The target was a DUF3764 family protein from an Ignavibacteriota bacterium.

Target sequence: MITIVFSHGVKDFTEWKKVYDANAEHRAKAGVNVTGLYQSVDDPNMVTIIGNVPSVEDFNNFNSDPELISEMQKAGVTGIPEVKILNKVE

Starting nanobody, numbered sequentially along the chain: QVQLVESGGGLVRPGGSLRLSCAASGSSISDYNMGWYRQAPGKQRELVARIFSNGITLYADSVKGRFTISRDNAKNAVYLQMNSLKPEDTAVYYCNADKGYYPVGGYWGQGTQVTVSS

A model of the two together, with the target as the first chain:
């Protein structure tokens, strides 16, 4: 079980959230289990998502899916995407 | 497996233009999301521009309207046209290839120096 922290800026959080909610099945099929959705305290359009995937391979398959690029553009992701791929230590 | 070599850097006056090239070898870049990053002395490396495998582009706010990223998959190359250059654009520019939407590392070139000064 691998923890993934996703971050990116969005044009408009409210519009992004609609697309995010509509894509819940795509995340589930990829094995992505979201445990938290966050906005930066200083910028409501800077989004952070914390979740779990079964393995690094499952994350890599999700992350390299060409549909993800189109979905993120449709959702209004405009900022630089960042990710941390983590093993739980404690 | 993908080797990236940047070229086209140099010294230019404020307001000038440069075109950076990134030649890829080892594998085709057609399935890669390609990016240009830069690092000024004492600063963290930052994304300047990114072009996805489907042609969608992203730009840092500081360069939007002045820089244009493009790709030529037939030539296995990526370019950065830099116009209206400012002293703040002075940095080493790196080409990156990564298959992920979220960049997880991928392949990096060794960089090309761009210096903007009067």
């Amino acid at each position: 079980m691998i923890t993934i922290v996703f971050s990116h800026g969005v044009k408009d959080f409210t519009e992004w959230k609609k697309v995010y909610d509509a894509n819940a099945e795509h995340r589930a099929k990829a094995g992505v289990n979201v445990t938290g959705l966050y906005q930066s305290v200083d910028d409501p359009n800077m989004v952070t998502i914390i979740g779990n995937v079964p393995s690094v391979e499952d994350f890599n398959n999700f992350n390299s899916d060409p549909e993800l690029i189109s979905e993120m553009q449709k959702a209004g992701v405009t900022g630089i995407p960042e990710v941390k791929i983590l093993n739980k230590v404690e | 497996q993908v080797q990236l070599v940047e070229s086209g850097g140099g010294l230019v006056r404020p307001g000038g233009s440069l075109r950076l090239s990134c030649a890829a070898s080892g594998s085709s870049i057609s399935d890669y999301n390609m990016g240009w990053y830069r690092q000024a002395p004492g600063k963290q490396r930052e994304l300047v521009a990114r072009i996805f495998s489907n042609g969608i582009t992203l730009y840092a706010d500081s360069v939007k309207g002045r820089f244009t990223i493009s790709r030529d998959n037939a030539k296995n190359a990526v370019y950065l046209q830099m116009n209206s250059l400012k002293p703040e654009d002075t940095a080493v520019y790196y080409c990156n290839a990564d298959k992920g939407y979220y960049p997880v590392g991928g392949y990096w070139g060794q960089g090309t120096q761009v210096t903007v000064s009067s």

All structures and binding effects described here were predicted by computation, and none was measured experimentally.

The first step changed arginine 50 to leucine in the nanobody's CDR2, where the arginine only grazed Pro81 in a target loop. Predicted affinity was higher, and this design became the baseline. Leu50 packed against Pro81, while the binder's Tyr102 gained a contact with target Glu82. A proline ring offers a nonpolar face, which probably suited a compact hydrocarbon side chain better than a long, charged one.

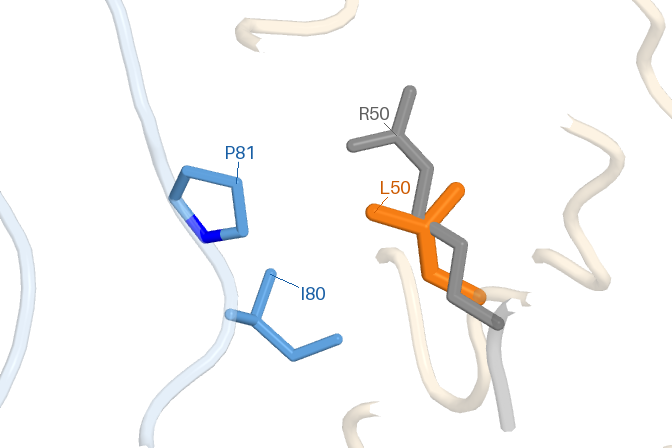
Arginine 50 (gray) to leucine (orange), with target residues Ile80 and Pro81 (blue). Each close-up shows one of several predicted models, with close polar atoms joined by dashes; the discussion ignores those that don't recur across predictions.

In CDR3, valine 104, which rested on the target's Phe59 and Ile85, was changed to leucine. The change was computed to be unfavorable and was dropped. Leucine kept those partners and also reached target Val83, but the binder's Tyr102 lost its contact with Glu82. Leucine branches farther from the backbone than valine does, and that shape may have shifted the neighboring part of CDR3.

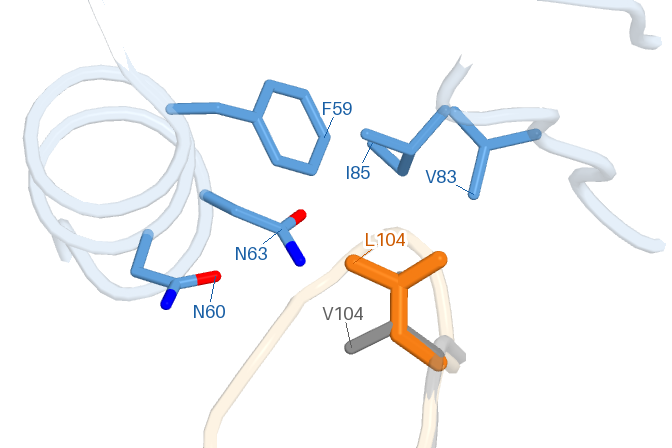
Valine 104 to leucine, with target Phe59, Asn63, Val83 and Ile85.

The next step changed leucine 58 to phenylalanine, at a CDR2 position that touched target Thr78. Predicted affinity fell far below the baseline. The ring spread along the target loop from Val77 through Pro81, while the binder's Tyr102 lost its packing on Met72. The extra bulk may have nudged the nanobody out of position, costing more in CDR3 than the broader loop contact returned.

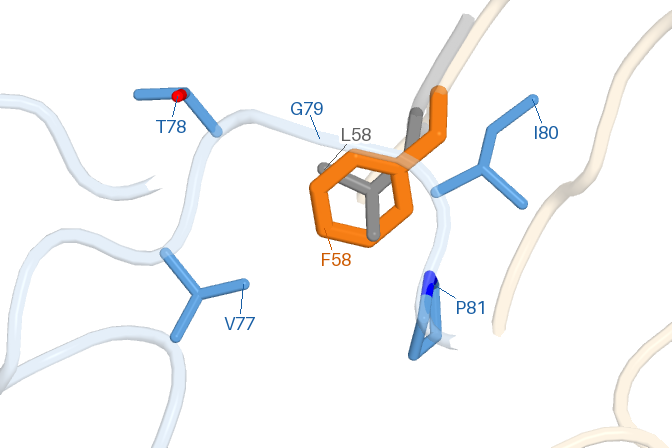
Leucine 58 to phenylalanine, beside the target loop from Val77 to Pro81.

Proline 103 of CDR3 lay against the target's own Pro81 and was changed to glycine. This was computed to be strongly unfavorable. The variant could not be placed on the target with confidence, so its contacts offered no explanation. Glycine removes both a packing surface and proline's restraint on the backbone, and either loss could have mattered.

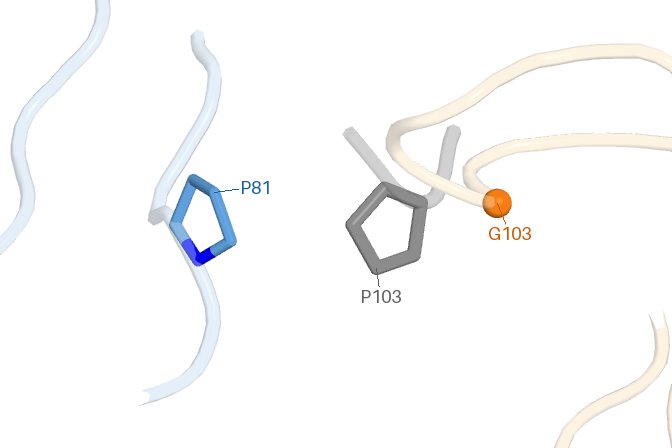
Proline 103 to glycine, with target Pro81.

Back in CDR2, isoleucine 56 was changed to histidine. The isoleucine had packed against Gln73 on a target helix. Predicted affinity rose, and the histidine joined Leu50 in the baseline. His56 still packed on Gln73, and the binder's nearby Asn54 now formed a hydrogen bond with that glutamine. A polar ring was plausibly a better neighbor for the glutamine's amide and may have allowed Asn54 to approach it.

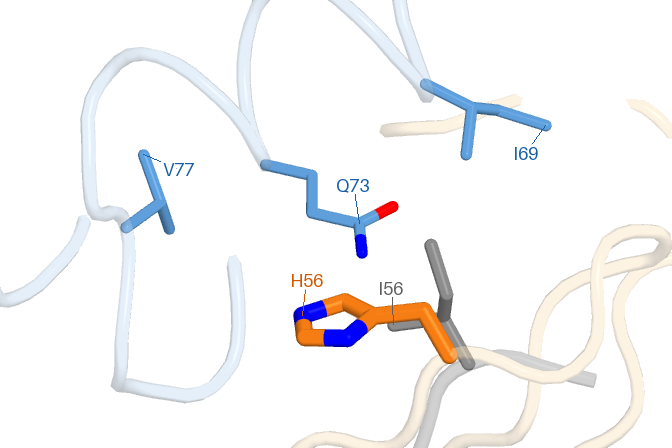
Isoleucine 56 to histidine, with target Ile69, Gln73 and Val77.

Another step changed proline 103 to tyrosine, again replacing the CDR3 ring that sat on target Pro81. The result was a much lower predicted affinity, and proline was retained. Tyrosine lost the Pro81 contact and only brushed target Val83. Since both a very small and a large replacement had fared badly, the position probably depended on proline's particular shape and its hold on the loop.

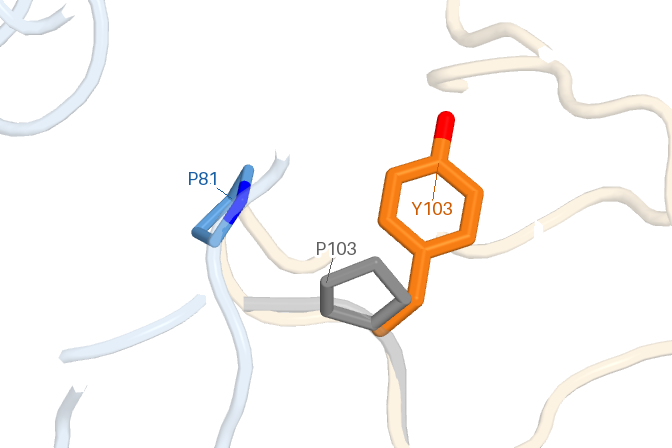
Proline 103 to tyrosine, with target Pro81.

Valine 104, whose packing partner in the current baseline was target Phe59, was then changed to proline. The change was computed to be highly unfavorable. Pro104 made no lasting contact with the target. Placing it directly after the binder's Pro103 would have tightly restricted the backbone, perhaps turning this part of CDR3 away from the phenylalanine.

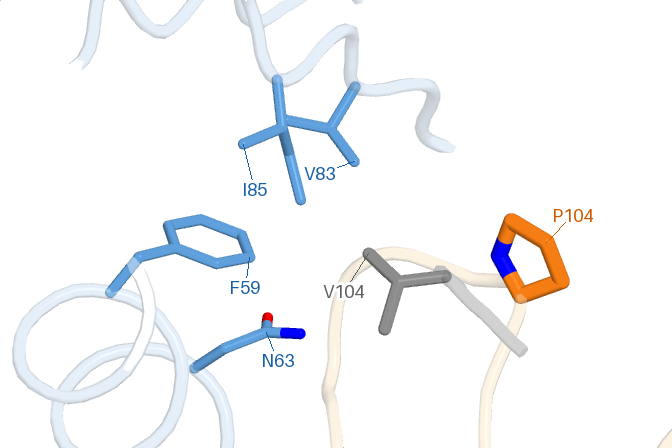
Valine 104 to proline, with target Phe59, Asn63, Val83 and Ile85.

Serine 53 in CDR2, which made only glancing contact with target Ile69, was changed to aspartate. Predicted affinity was lower, so the serine stayed. Aspartate touched Ile69 just as lightly, and the contacts did not explain the decline. One possibility was the cost of bringing a negative charge near a hydrophobic side chain on an already acidic target.

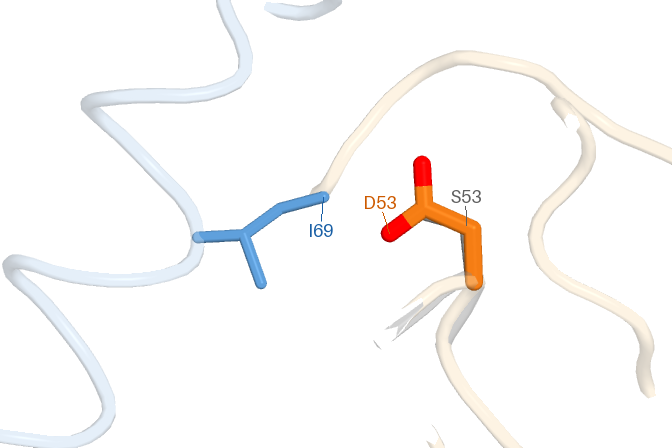
Serine 53 to aspartate, with target Ile69.

The following step changed tyrosine 101 to alanine in CDR3. The tyrosine packed against the target's Leu68, Ile69, Met72 and Pro81, and was hydrogen bonded to Asn63, including a link between the two backbones. Predicted affinity dropped sharply. No reliable binding arrangement emerged for the variant. Alanine can still form backbone hydrogen bonds, so the likelier cause was removal of the ring that spanned the nonpolar patch between helix and loop.

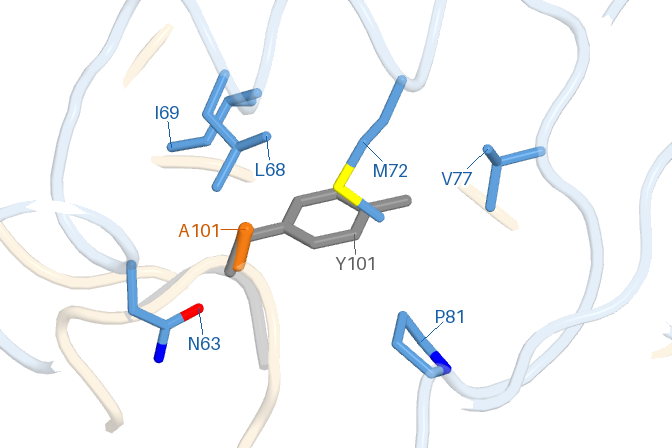
Tyrosine 101 to alanine, with target Asn63, Leu68, Ile69, Met72 and Pro81.

Phenylalanine 52, a CDR2 residue resting on target Ile69, was changed to tryptophan. This step was computed to be very unfavorable, and the baseline stood. Tryptophan kept the Ile69 contact and extended to target Pro81, so no lost contact accounted for the result. Its double ring may have crowded a region where the binder's Leu50, Tyr101 and Pro103 already met that proline.

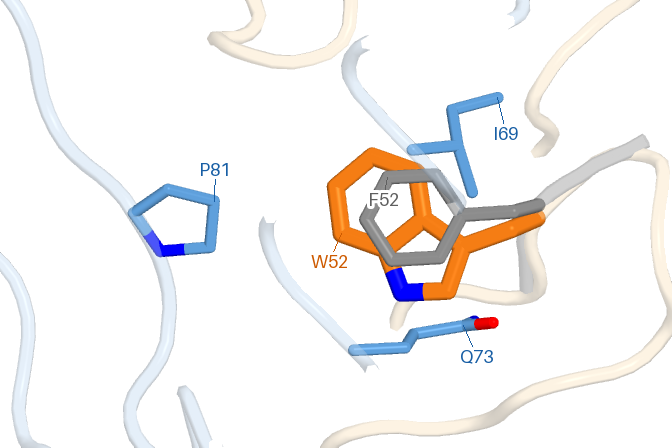
Phenylalanine 52 to tryptophan, with target Ile69, Gln73 and Pro81.

Next came lysine 99 to serine, at a CDR3 position that lightly touched the target's Asn63 and Ser64. The variant had a far lower predicted affinity. Its placement on the target was uncertain, and the lysine's faint contacts did not explain so large an effect. The lysine may have supported the shape of CDR3 or supplied a useful positive charge near the acidic target.

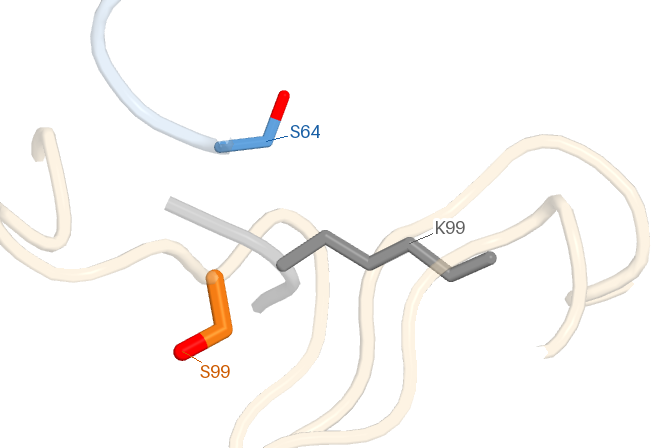
Lysine 99 to serine, with target Ser64.

Valine 104, still lying against target Phe59, was changed to isoleucine. Predicted affinity was essentially unchanged, and valine remained in the baseline. Isoleucine packed on the same phenylalanine and found no new partner. It shares valine's branch next to the backbone, which leucine and proline lack, so the position appeared to prefer that shape while gaining nothing from an extra carbon.

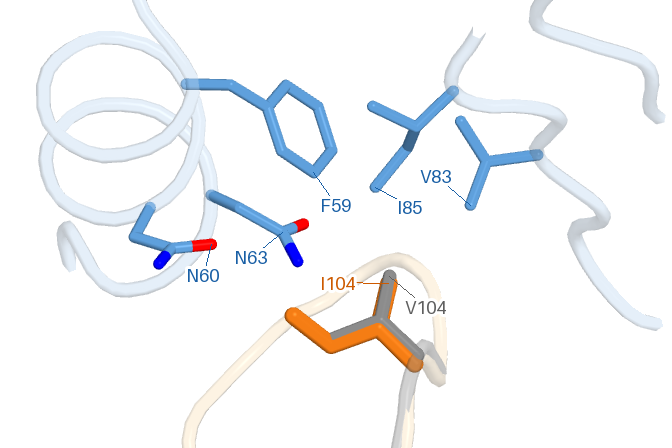
Valine 104 to isoleucine, with target Phe59, Asn63, Val83 and Ile85.

A further step changed phenylalanine 52 to tyrosine, adding a hydroxyl to the CDR2 ring that touched target Ile69. The change was computed to be about neutral and was not adopted. Tyrosine preserved the Ile69 packing, although the binder's Pro103 lost contact with Pro81. Set beside the tryptophan result, this suggested that a single aromatic ring fitted here with or without the hydroxyl.

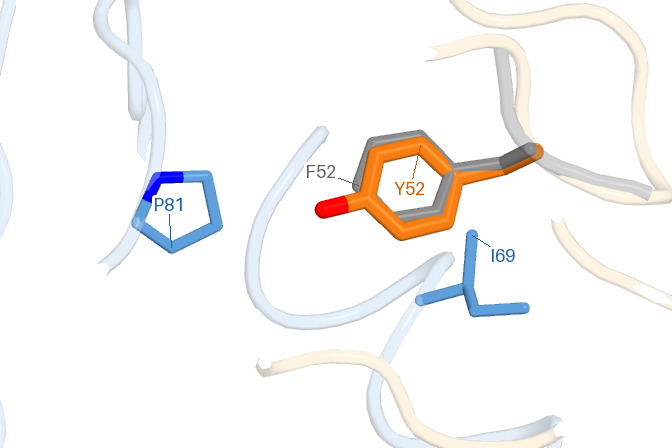
Phenylalanine 52 to tyrosine, with target Ile69 and Pro81.

Tyrosine 101 was changed to tryptophan, at the CDR3 position that bonded to target Asn63 and covered Leu68, Ile69, Met72 and Pro81. Predicted affinity was much lower than the baseline's. The hydrogen bonds survived, but the ring exchanged Leu68 for Val77, and the binder's Tyr102 picked up target Phe59. These shifts hinted that CDR3 had moved to accommodate the larger ring. Taken with the alanine result, they suggested a site closely matched to tyrosine's size.

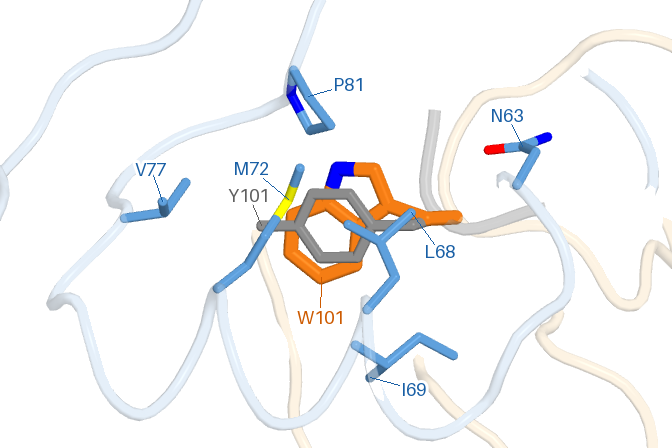
Tyrosine 101 to tryptophan, with target Asn63, Leu68, Ile69, Met72, Val77 and Pro81.

In CDR1, asparagine 33 sat just within reach of target Ile69 and was changed to isoleucine. The computed effect was strongly unfavorable. Isoleucine held no consistent contact with the target, and the losses spread: the binder's Leu50 left Pro81, its Leu58 left Thr78 and its Tyr101 left Leu68. The asparagine may therefore have helped to position CDR2 and CDR3, a role that a branched, nonpolar residue could not fill.

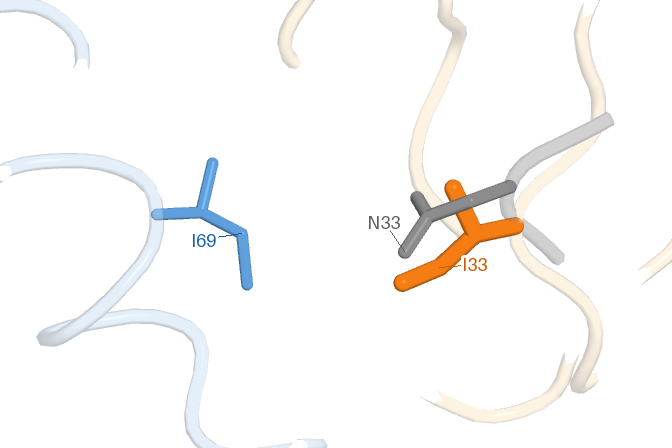
Asparagine 33 to isoleucine, with target Ile69.

Leucine 50, the CDR2 residue packed against target Pro81, was changed to methionine. Predicted affinity stayed about level, and leucine was kept. Methionine touched target Ile80 as well as Pro81, with no evident benefit from the longer reach. The comparison with arginine suggested that an uncharged, nonpolar side chain mattered more here than its exact shape.

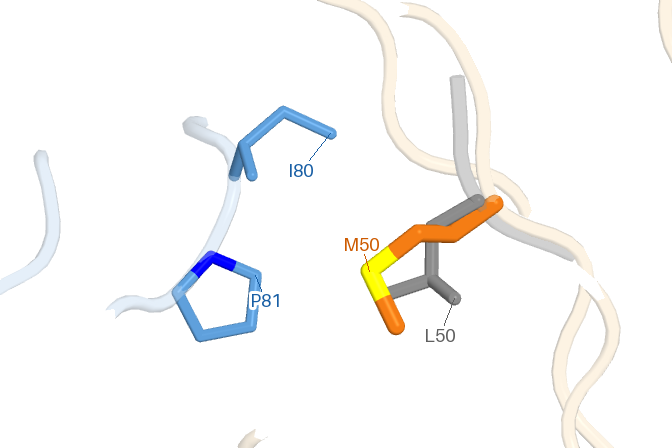
Leucine 50 to methionine, with target Ile80 and Pro81.

The best design overall combined arginine 50 to leucine with isoleucine 56 to histidine. Its predicted affinity was far higher than that of the starting nanobody, and its interface was modelled with confidence.

Final sequence: QVQLVESGGGLVRPGGSLRLSCAASGSSISDYNMGWYRQAPGKQRELVALIFSNGHTLYADSVKGRFTISRDNAKNAVYLQMNSLKPEDTAVYYCNADKGYYPVGGYWGQGTQVTVSS

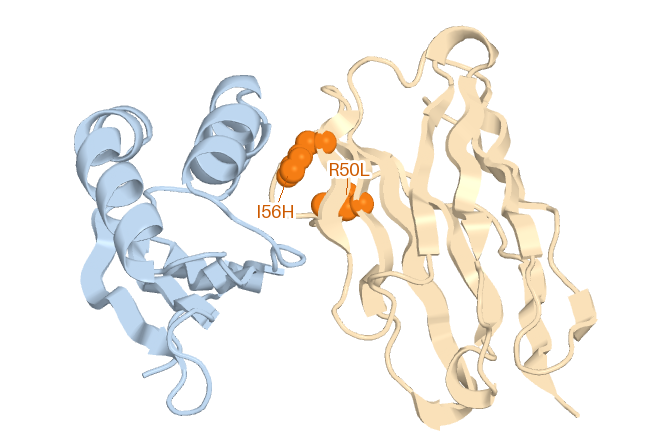
The final complex, with the target in pale blue, the binder in pale orange and the changed side chains, Leu50 and His56, as orange spheres.

For this target, the predictions favored an interface built around CDR3. The binder's Tyr101 covered the nonpolar patch of Leu68, Ile69, Met72 and Pro81 and bonded through its backbone to Asn63. Its neighbor Tyr102, which was never varied, hydrogen bonded to target His8 and Asn63 and packed on Phe6, Met72 and the stretch from Pro81 to Val83. Binder position 103 called for proline against Pro81, and position 104 for valine or isoleucine against Phe59.

In CDR2, the predictions favored leucine or methionine at position 50 beside target Pro81, phenylalanine or tyrosine at 52 on Ile69, and histidine at 56, with Asn54, facing Gln73. The binder's Leu58 and framework Leu47 completed the packing along the target loop. The predictions argued against larger rings at binder positions 52, 58 and 101, even when these reached new target residues, and against removing the ring at 101, replacing Pro103, or putting leucine or proline at 104. They also disfavored aspartate at 53 and supported keeping the binder's Asn33 and Lys99, which seemed to matter far more than their light contacts implied.